# Tuning a minibinder against a bacterial resolvase

Target, a bacterial resolvase or one domain of it: MAKRREKPINVIAYLSTDGNMYSAPGKEKKQLRYIKEYANAHNIHIVRTMNRDIAANRDVLKHFNTMASLIANGHADGVIVVNTEAISVSMADAYYKVGVIVEAGGTFISVDEGRLALRREA

Starting binder, 91 residues: SKKLTLSDFTEEEKEEALKYVSKENVEKIAAKASGLSPTELGKYMMKVLDDFESGKPVEGLSFEVGSEEEKKKQLEALSNLLKNIFRKLFQ

The site combines a helical stretch of the target, from Met91 to Glu103, with a strand and loop from Arg115 to Arg120. In the starting binder, helix 3 lays Pro38, Thr39, Lys43, Met45 and Met46 along the helical stretch, while helix 4 contributes Lys83, Phe86, Arg87 and Phe90.

All structures and outcomes here are computed predictions, not laboratory measurements. Mutations always name binder residues, and each variant is compared with the running best, initially the starting design.

## 1. Pro38→Lys

Problem: How does predicted binding shift, if at all, with Pro38→Lys?

Solution: It shifts sharply downward. Pro38, in helix 3, rests against target Gly99 and Val102, and with lysine the binder cannot be placed with confidence. A compact ring probably suits this close approach better than a long, charged chain. The starting design stays.

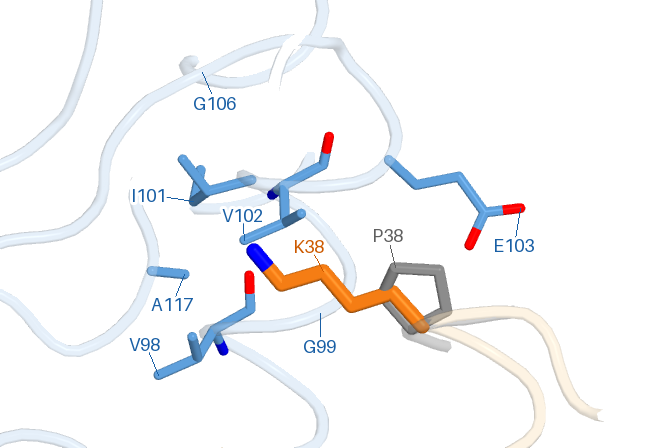
Pro38→Lys laid onto the earlier pose near target Gly99, Val102 and Glu103, with the old side chain gray, the new one orange and target residues blue. Each close-up shows one of several predicted models, with close polar atoms joined by dashes; only those that persist from model to model count as bonds in the text.

## 2. Arg87→Ile

Problem: Does Arg87→Ile hurt predicted binding?

Solution: No, it helps. Arg87, in helix 4, hydrogen-bonds to target Tyr95, whereas isoleucine only grazes that ring. Elsewhere, binder Pro38 gains contact with target Glu103. The hydrogen bond seems dispensable, and a shorter, nonpolar side chain may let the binder settle better. This variant becomes the running best.

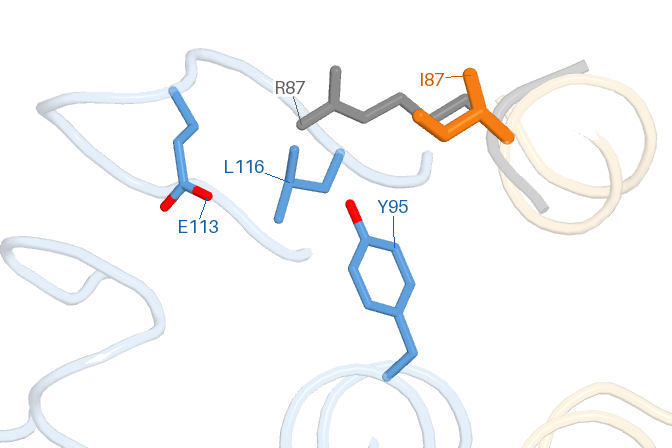
Arg87→Ile with target Tyr95, Glu113 and Leu116.

## 3. Ser79→Val

Problem: In what direction, if any, would Ser79→Val move modelled binding?

Solution: Downward, by a lot. Ser79, in helix 4, only brushes target Met91. Valine packs against it, but binder Thr39 loses contact with target Tyr96. Added bulk at one spot may disturb the fit at another, so serine stays.

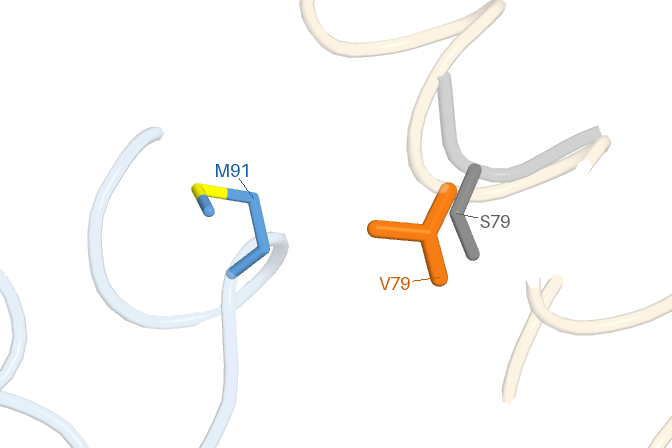
Ser79→Val beside target Met91.

## 4. Phe90→His

Problem: Relative to the running best, would Phe90→His be expected to raise or lower binding?

Solution: Lower it, most likely, and greatly. Phe90, at the end of helix 4, shares a backbone-to-backbone hydrogen bond with target Leu118. Here histidine lacks that bond and only skims target Val102. Since either residue has the backbone needed, the underlying trouble may be the smaller, more polar ring.

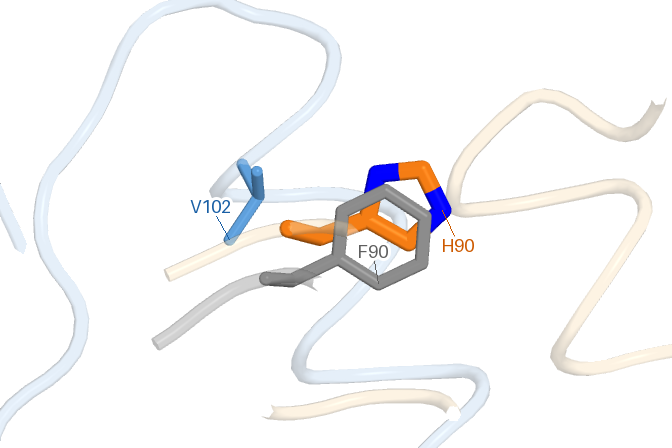
Phe90→His beside target Val102.

## 5. Ser37→Thr, Lys43→Leu and Phe86→Ile

Problem: What would you expect Ser37→Thr, Lys43→Leu and Phe86→Ile together to do to binding strength, if anything?

Solution: The prediction is much weaker binding. In the running best, loop residue Ser37 hydrogen-bonds to target Glu103, Lys43 lies against target Tyr96, and Phe86 covers target Tyr95, Val98 and Gly99. The variant has no reliable bound arrangement, and this result alone cannot assign blame. None of the mutations is kept.

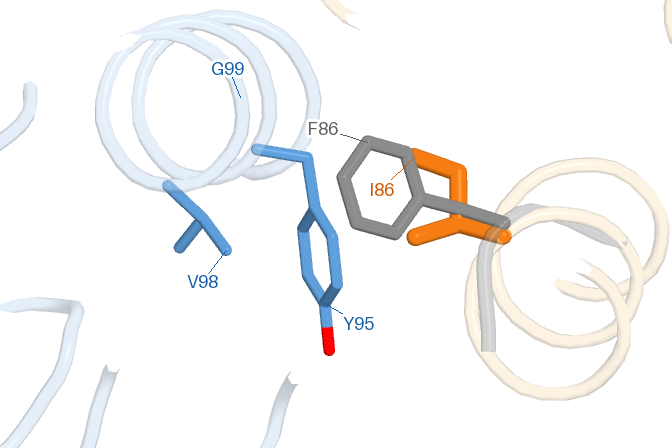
Phe86→Ile laid onto the earlier pose, with target Tyr95, Val98 and Gly99.

## 6. Lys83→Arg, Phe86→Leu and Ile87→Leu

Problem: Can you tell how predicted binding shifts, if at all, with Lys83→Arg, Phe86→Leu and Ile87→Leu?

Solution: It shifts far downward. All three original residues sit in helix 4 and meet target Tyr95, Ile87 only lightly, and Lys83 also leans on target Met91. The mutations preserve charge and nonpolar character, yet the binder's placement becomes uncertain. Shape probably matters here, though the three effects cannot be separated.

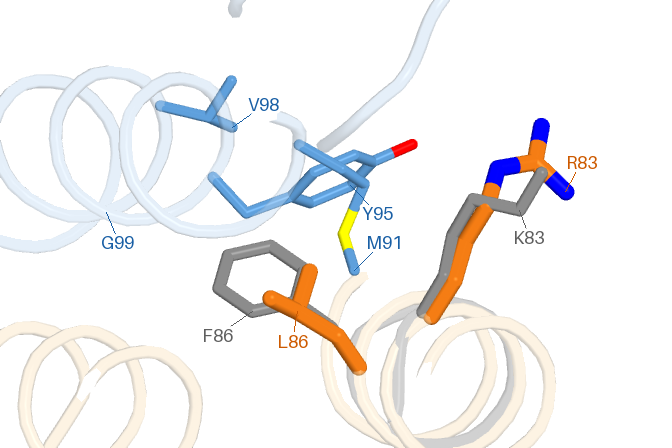
Phe86→Leu and Lys83→Arg laid onto the earlier pose, with target Met91, Tyr95, Val98 and Gly99.

## 7. Ala31→Glu, Ser37→Leu and Lys43→Leu

Problem: Do Ala31→Glu, Ser37→Leu and Lys43→Leu hurt predicted binding?

Solution: No, they help. Leu37 trades serine's hydrogen bond to target Glu103 for packing against the same residue. Leu43 lies on target Tyr96 as lysine does, offering the ring an uncharged surface. Position 31, in helix 2, has no lasting target contact either way.

Meanwhile, binder Met46 gains contact with target Asp93, and binder Phe86 loses contact with target Gly99. More nonpolar packing may explain the gain, but the credit belongs to the set. All three mutations join Ile87 in the running best.

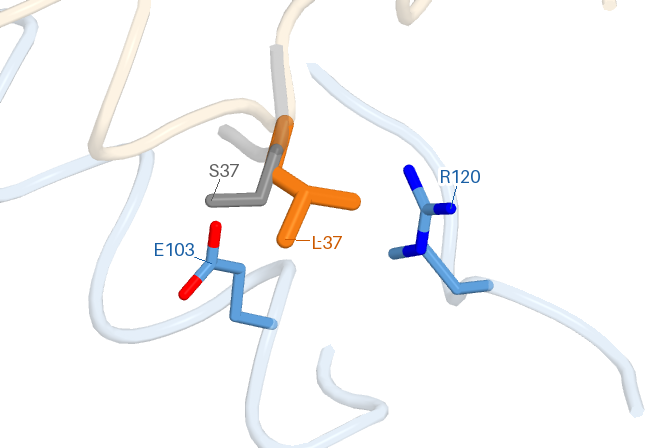
Ser37→Leu with target Glu103 and Arg120.

## 8. Lys83→Tyr, Phe86→Trp and Phe90→Trp

Problem: In what direction, if any, would Lys83→Tyr, Phe86→Trp and Phe90→Trp move computed binding?

Solution: Steeply downward. The original residues tie helix 4 to target Met91, Tyr95, Val98 and Leu118. With three bulkier side chains, no trustworthy complex emerges. Crowding is a plausible cause, though no single mutation is isolated.

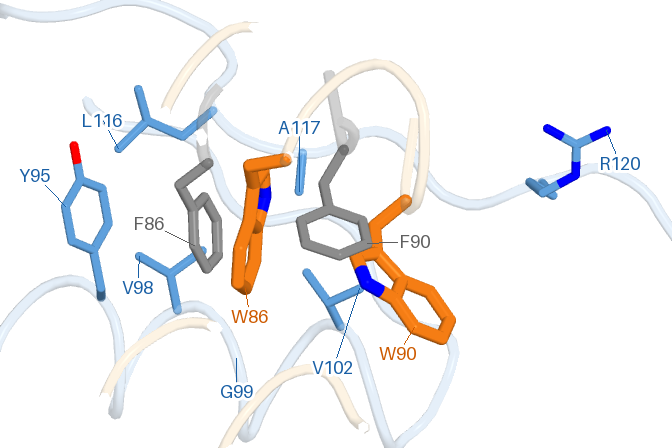
Phe86→Trp and Phe90→Trp with target residues including Tyr95, Val98, Val102 and Leu116.

## 9. Phe90→His

Problem: Now that the running best carries Glu31, Leu37 and Leu43, would Phe90→His be expected to raise or lower binding?

Solution: Lower it, again by a wide margin. This time histidine keeps the backbone hydrogen bond to target Leu118, so the contacts do not explain the drop. The bond alone is apparently not enough, which suggests that the phenyl ring itself matters.

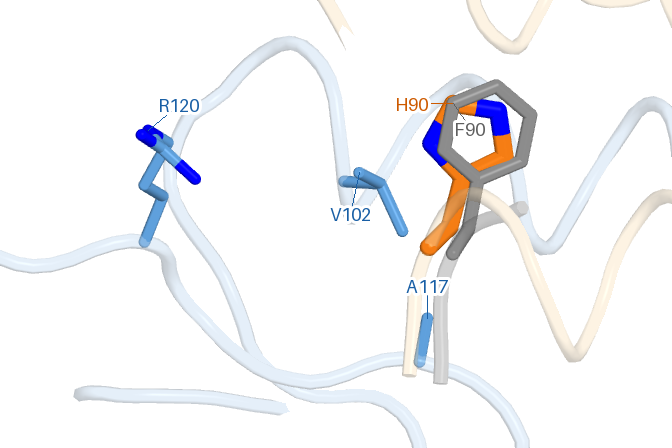
Phe90→His with target Val102, Ala117 and Arg120.

## 10. Leu82→Phe

Problem: What would you expect Leu82→Phe to do to binding strength, if anything?

Solution: It is predicted to weaken it greatly. Neither side chain at this helix 4 position holds a contact with the target. However, binder Met45 loses its packing on target Tyr95, while binder Phe90 picks up target Val102. The larger residue may alter how the binder's helices sit together.

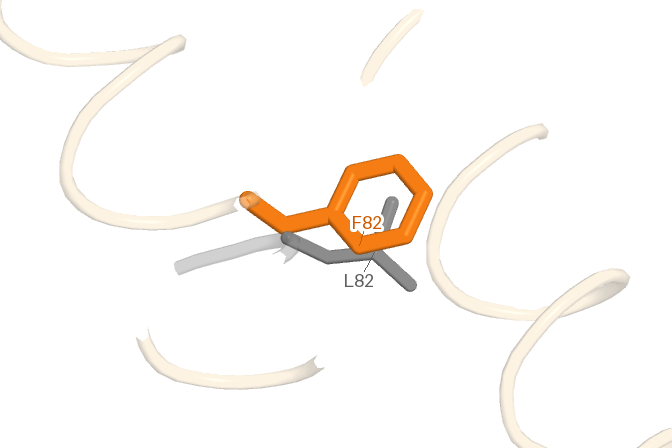
Leu82→Phe, with no target residue close enough to draw.

## 11. Glu11→Pro

Problem: How does modelled binding shift, if at all, with Glu11→Pro?

Solution: It stays about the same. Position 11 lies in helix 1 and engages the target with neither residue. Proline can disrupt a helix, but it appears tolerated here, away from the interface. The running best keeps glutamate.

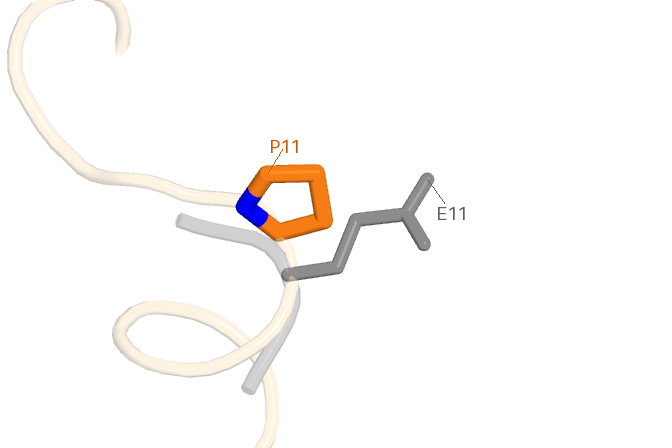
Glu11→Pro, with no target residue near enough to show.

## 12. Phe90→Leu

Problem: Does Phe90→Leu hurt predicted binding?

Solution: Yes, badly. With phenylalanine, the binder's backbone pairs with target Leu118, while with leucine its whole position is in doubt. Leucine is nonpolar and histidine is aromatic, yet neither substitutes, suggesting a need for phenylalanine's combination of size, flatness and nonpolar surface.

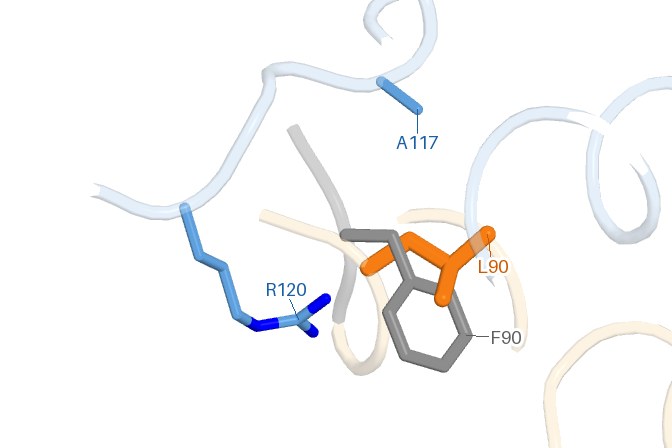
Phe90→Leu with target Ala117 and Arg120.

## 13. Ile87→Phe

Problem: In what direction, if any, would Ile87→Phe move computed binding?

Solution: Far downward. Ile87 lightly touches target Tyr95 and Leu116, whereas phenylalanine presses on that leucine alone. The firmer contact does not explain the loss. Since isoleucine outperforms both arginine and phenylalanine, this position may prefer a modest nonpolar side chain.

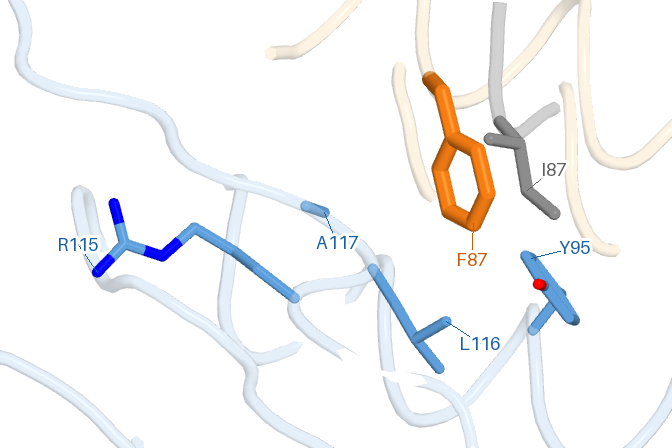
Ile87→Phe with target Tyr95, Arg115, Leu116 and Ala117.

## 14. Leu49→Val, Phe86→Ile and Ile87→Leu

Problem: Relative to the running best, would Leu49→Val, Phe86→Ile and Ile87→Leu be expected to raise or lower binding?

Solution: Lower it, most likely, and severely. Leu49, in helix 3, just reaches target Met91 and Ala92, and Ile87 also makes only light contacts, while Phe86 sits against target Tyr95 and Val98. The variant cannot be docked with confidence. Losing the ring is a reasonable suspect, but the other mutations may contribute.

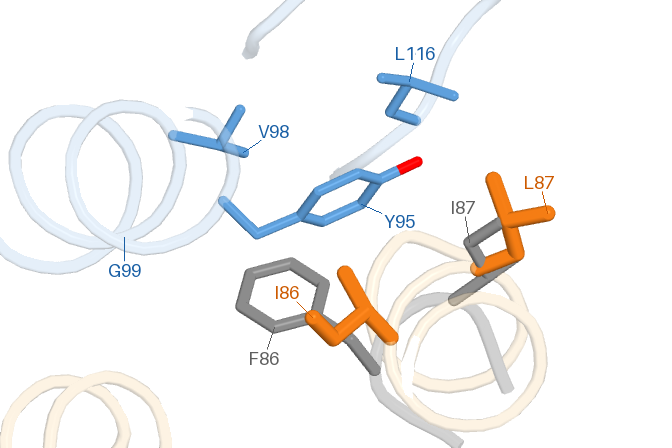
Phe86→Ile and Ile87→Leu laid onto the earlier pose, with target Tyr95, Val98, Gly99 and Leu116.

## 15. Gln91→Asp

Problem: What would you expect Gln91→Asp to do to binding strength, if anything?

Solution: It is predicted to weaken it. Gln91, the binder's last residue, brushes the target from Arg115 to Leu118, while aspartate settles on target Ala117 only. A negative charge might seem suited to target Arg115, but no salt bridge appears. Glutamine's longer, neutral chain may fit this edge better.

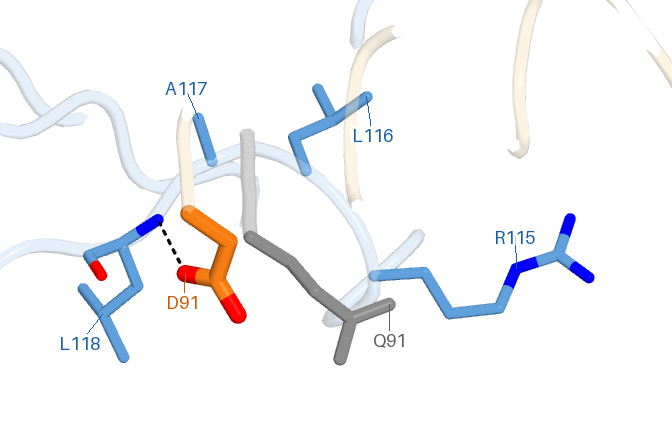
Gln91→Asp with target Arg115, Leu116, Ala117 and Leu118.

## 16. Pro38→Gln

Problem: Can you tell how predicted binding shifts, if at all, with Pro38→Gln?

Solution: It falls sharply. Pro38 now nestles among target Gly99, Val102, Glu103 and Arg120, and glutamine leaves no dependable bound structure. Neutral glutamine fails as charged lysine does, so the likely issue is the loss of proline's compact, rigid shape.

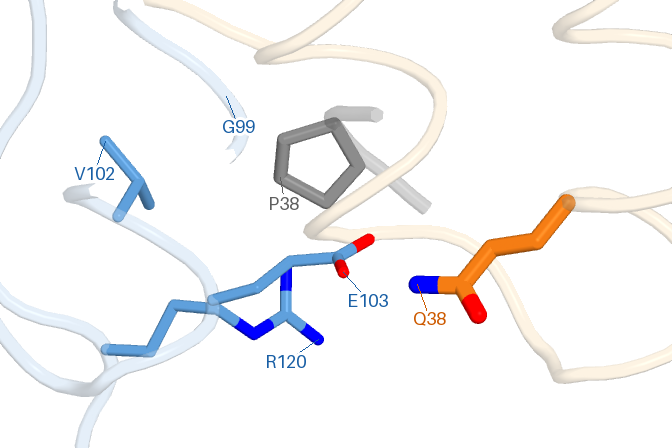
Pro38→Gln laid onto the earlier pose, with target Gly99, Val102, Glu103 and Arg120.

## 17. Thr39→Tyr

Problem: Does Thr39→Tyr hurt modelled binding?

Solution: Yes, greatly. Thr39, in helix 3, fits against target Tyr96, Gly99, Val100 and Glu103, and hydrogen-bonds to that glutamate through both backbone and side chain. With tyrosine, the binder finds no convincing placement. Tyrosine also has a hydroxyl, but its ring is probably too large for this snug spot.

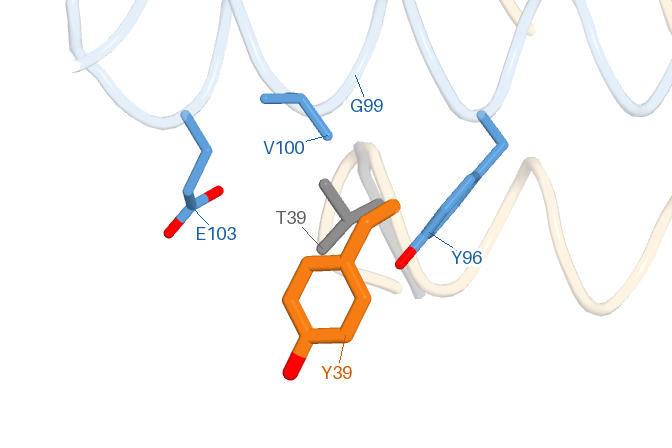
Thr39→Tyr with target Tyr96, Gly99, Val100 and Glu103.

## 18. Phe86→Ile

Problem: In what direction, if any, would Phe86→Ile alone move predicted binding?

Solution: Strongly downward. Phenylalanine packs against target Tyr95 and Val98, and with isoleucine the complex becomes uncertain. The shorter, branched chain probably cannot cover the same surface. This mutation could therefore suffice to explain variants 5 and 14, though that does not clear their other mutations.

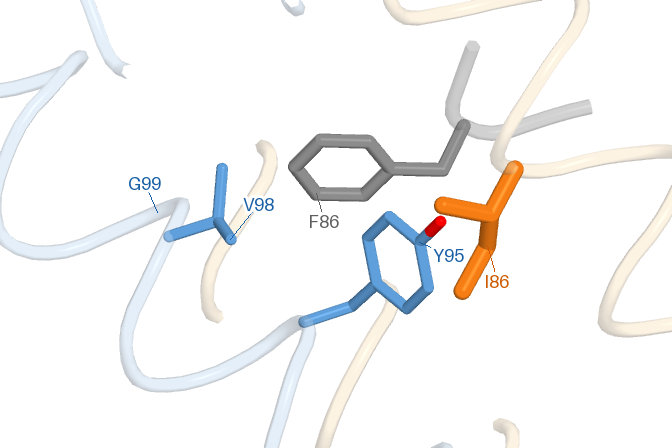
Phe86→Ile with target Tyr95, Val98 and Gly99.

## What this target wants from a binder

The overall best is variant 7, which carries Ala31→Glu, Ser37→Leu, Lys43→Leu and Arg87→Ile. It is predicted to bind far better than the starting design, and its interface is modelled with confidence.

Final sequence: SKKLTLSDFTEEEKEEALKYVSKENVEKIAEKASGLLPTELGLYMMKVLDDFESGKPVEGLSFEVGSEEEKKKQLEALSNLLKNIFIKLFQ

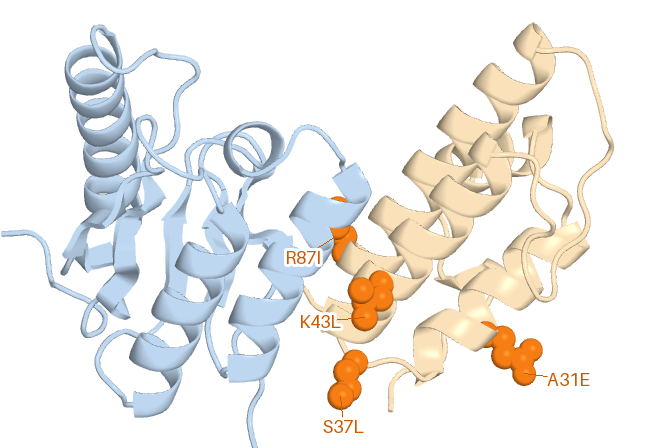
The whole final complex, with the target pale blue, the binder pale orange and the side chains that differ from the start as orange spheres.

On binder helix 3, the predictions favor compact residues near target Gly99: proline at 38, and threonine at 39 to hydrogen-bond with target Glu103. Binder Met45 and Met46, never varied, add packing between target Met91 and Tyr96. Leucines at 37 and 43 are favored as a set with glutamate at 31.

On helix 4, they favor phenylalanine at 86 against target Tyr95 and Val98, phenylalanine at 90 with its backbone paired to target Leu118, and a modest nonpolar isoleucine at 87. Binder Lys83 lies on target Met91 and Tyr95, but is never tested alone.

The predictions disfavor long or bulky side chains at binder positions 38 and 39, replacing either phenylalanine, adding bulk at 79, 82 or 87, and aspartate at 91. Several of those variants gain a contact and still fare worse, so judge each mutation by the whole modelled interface.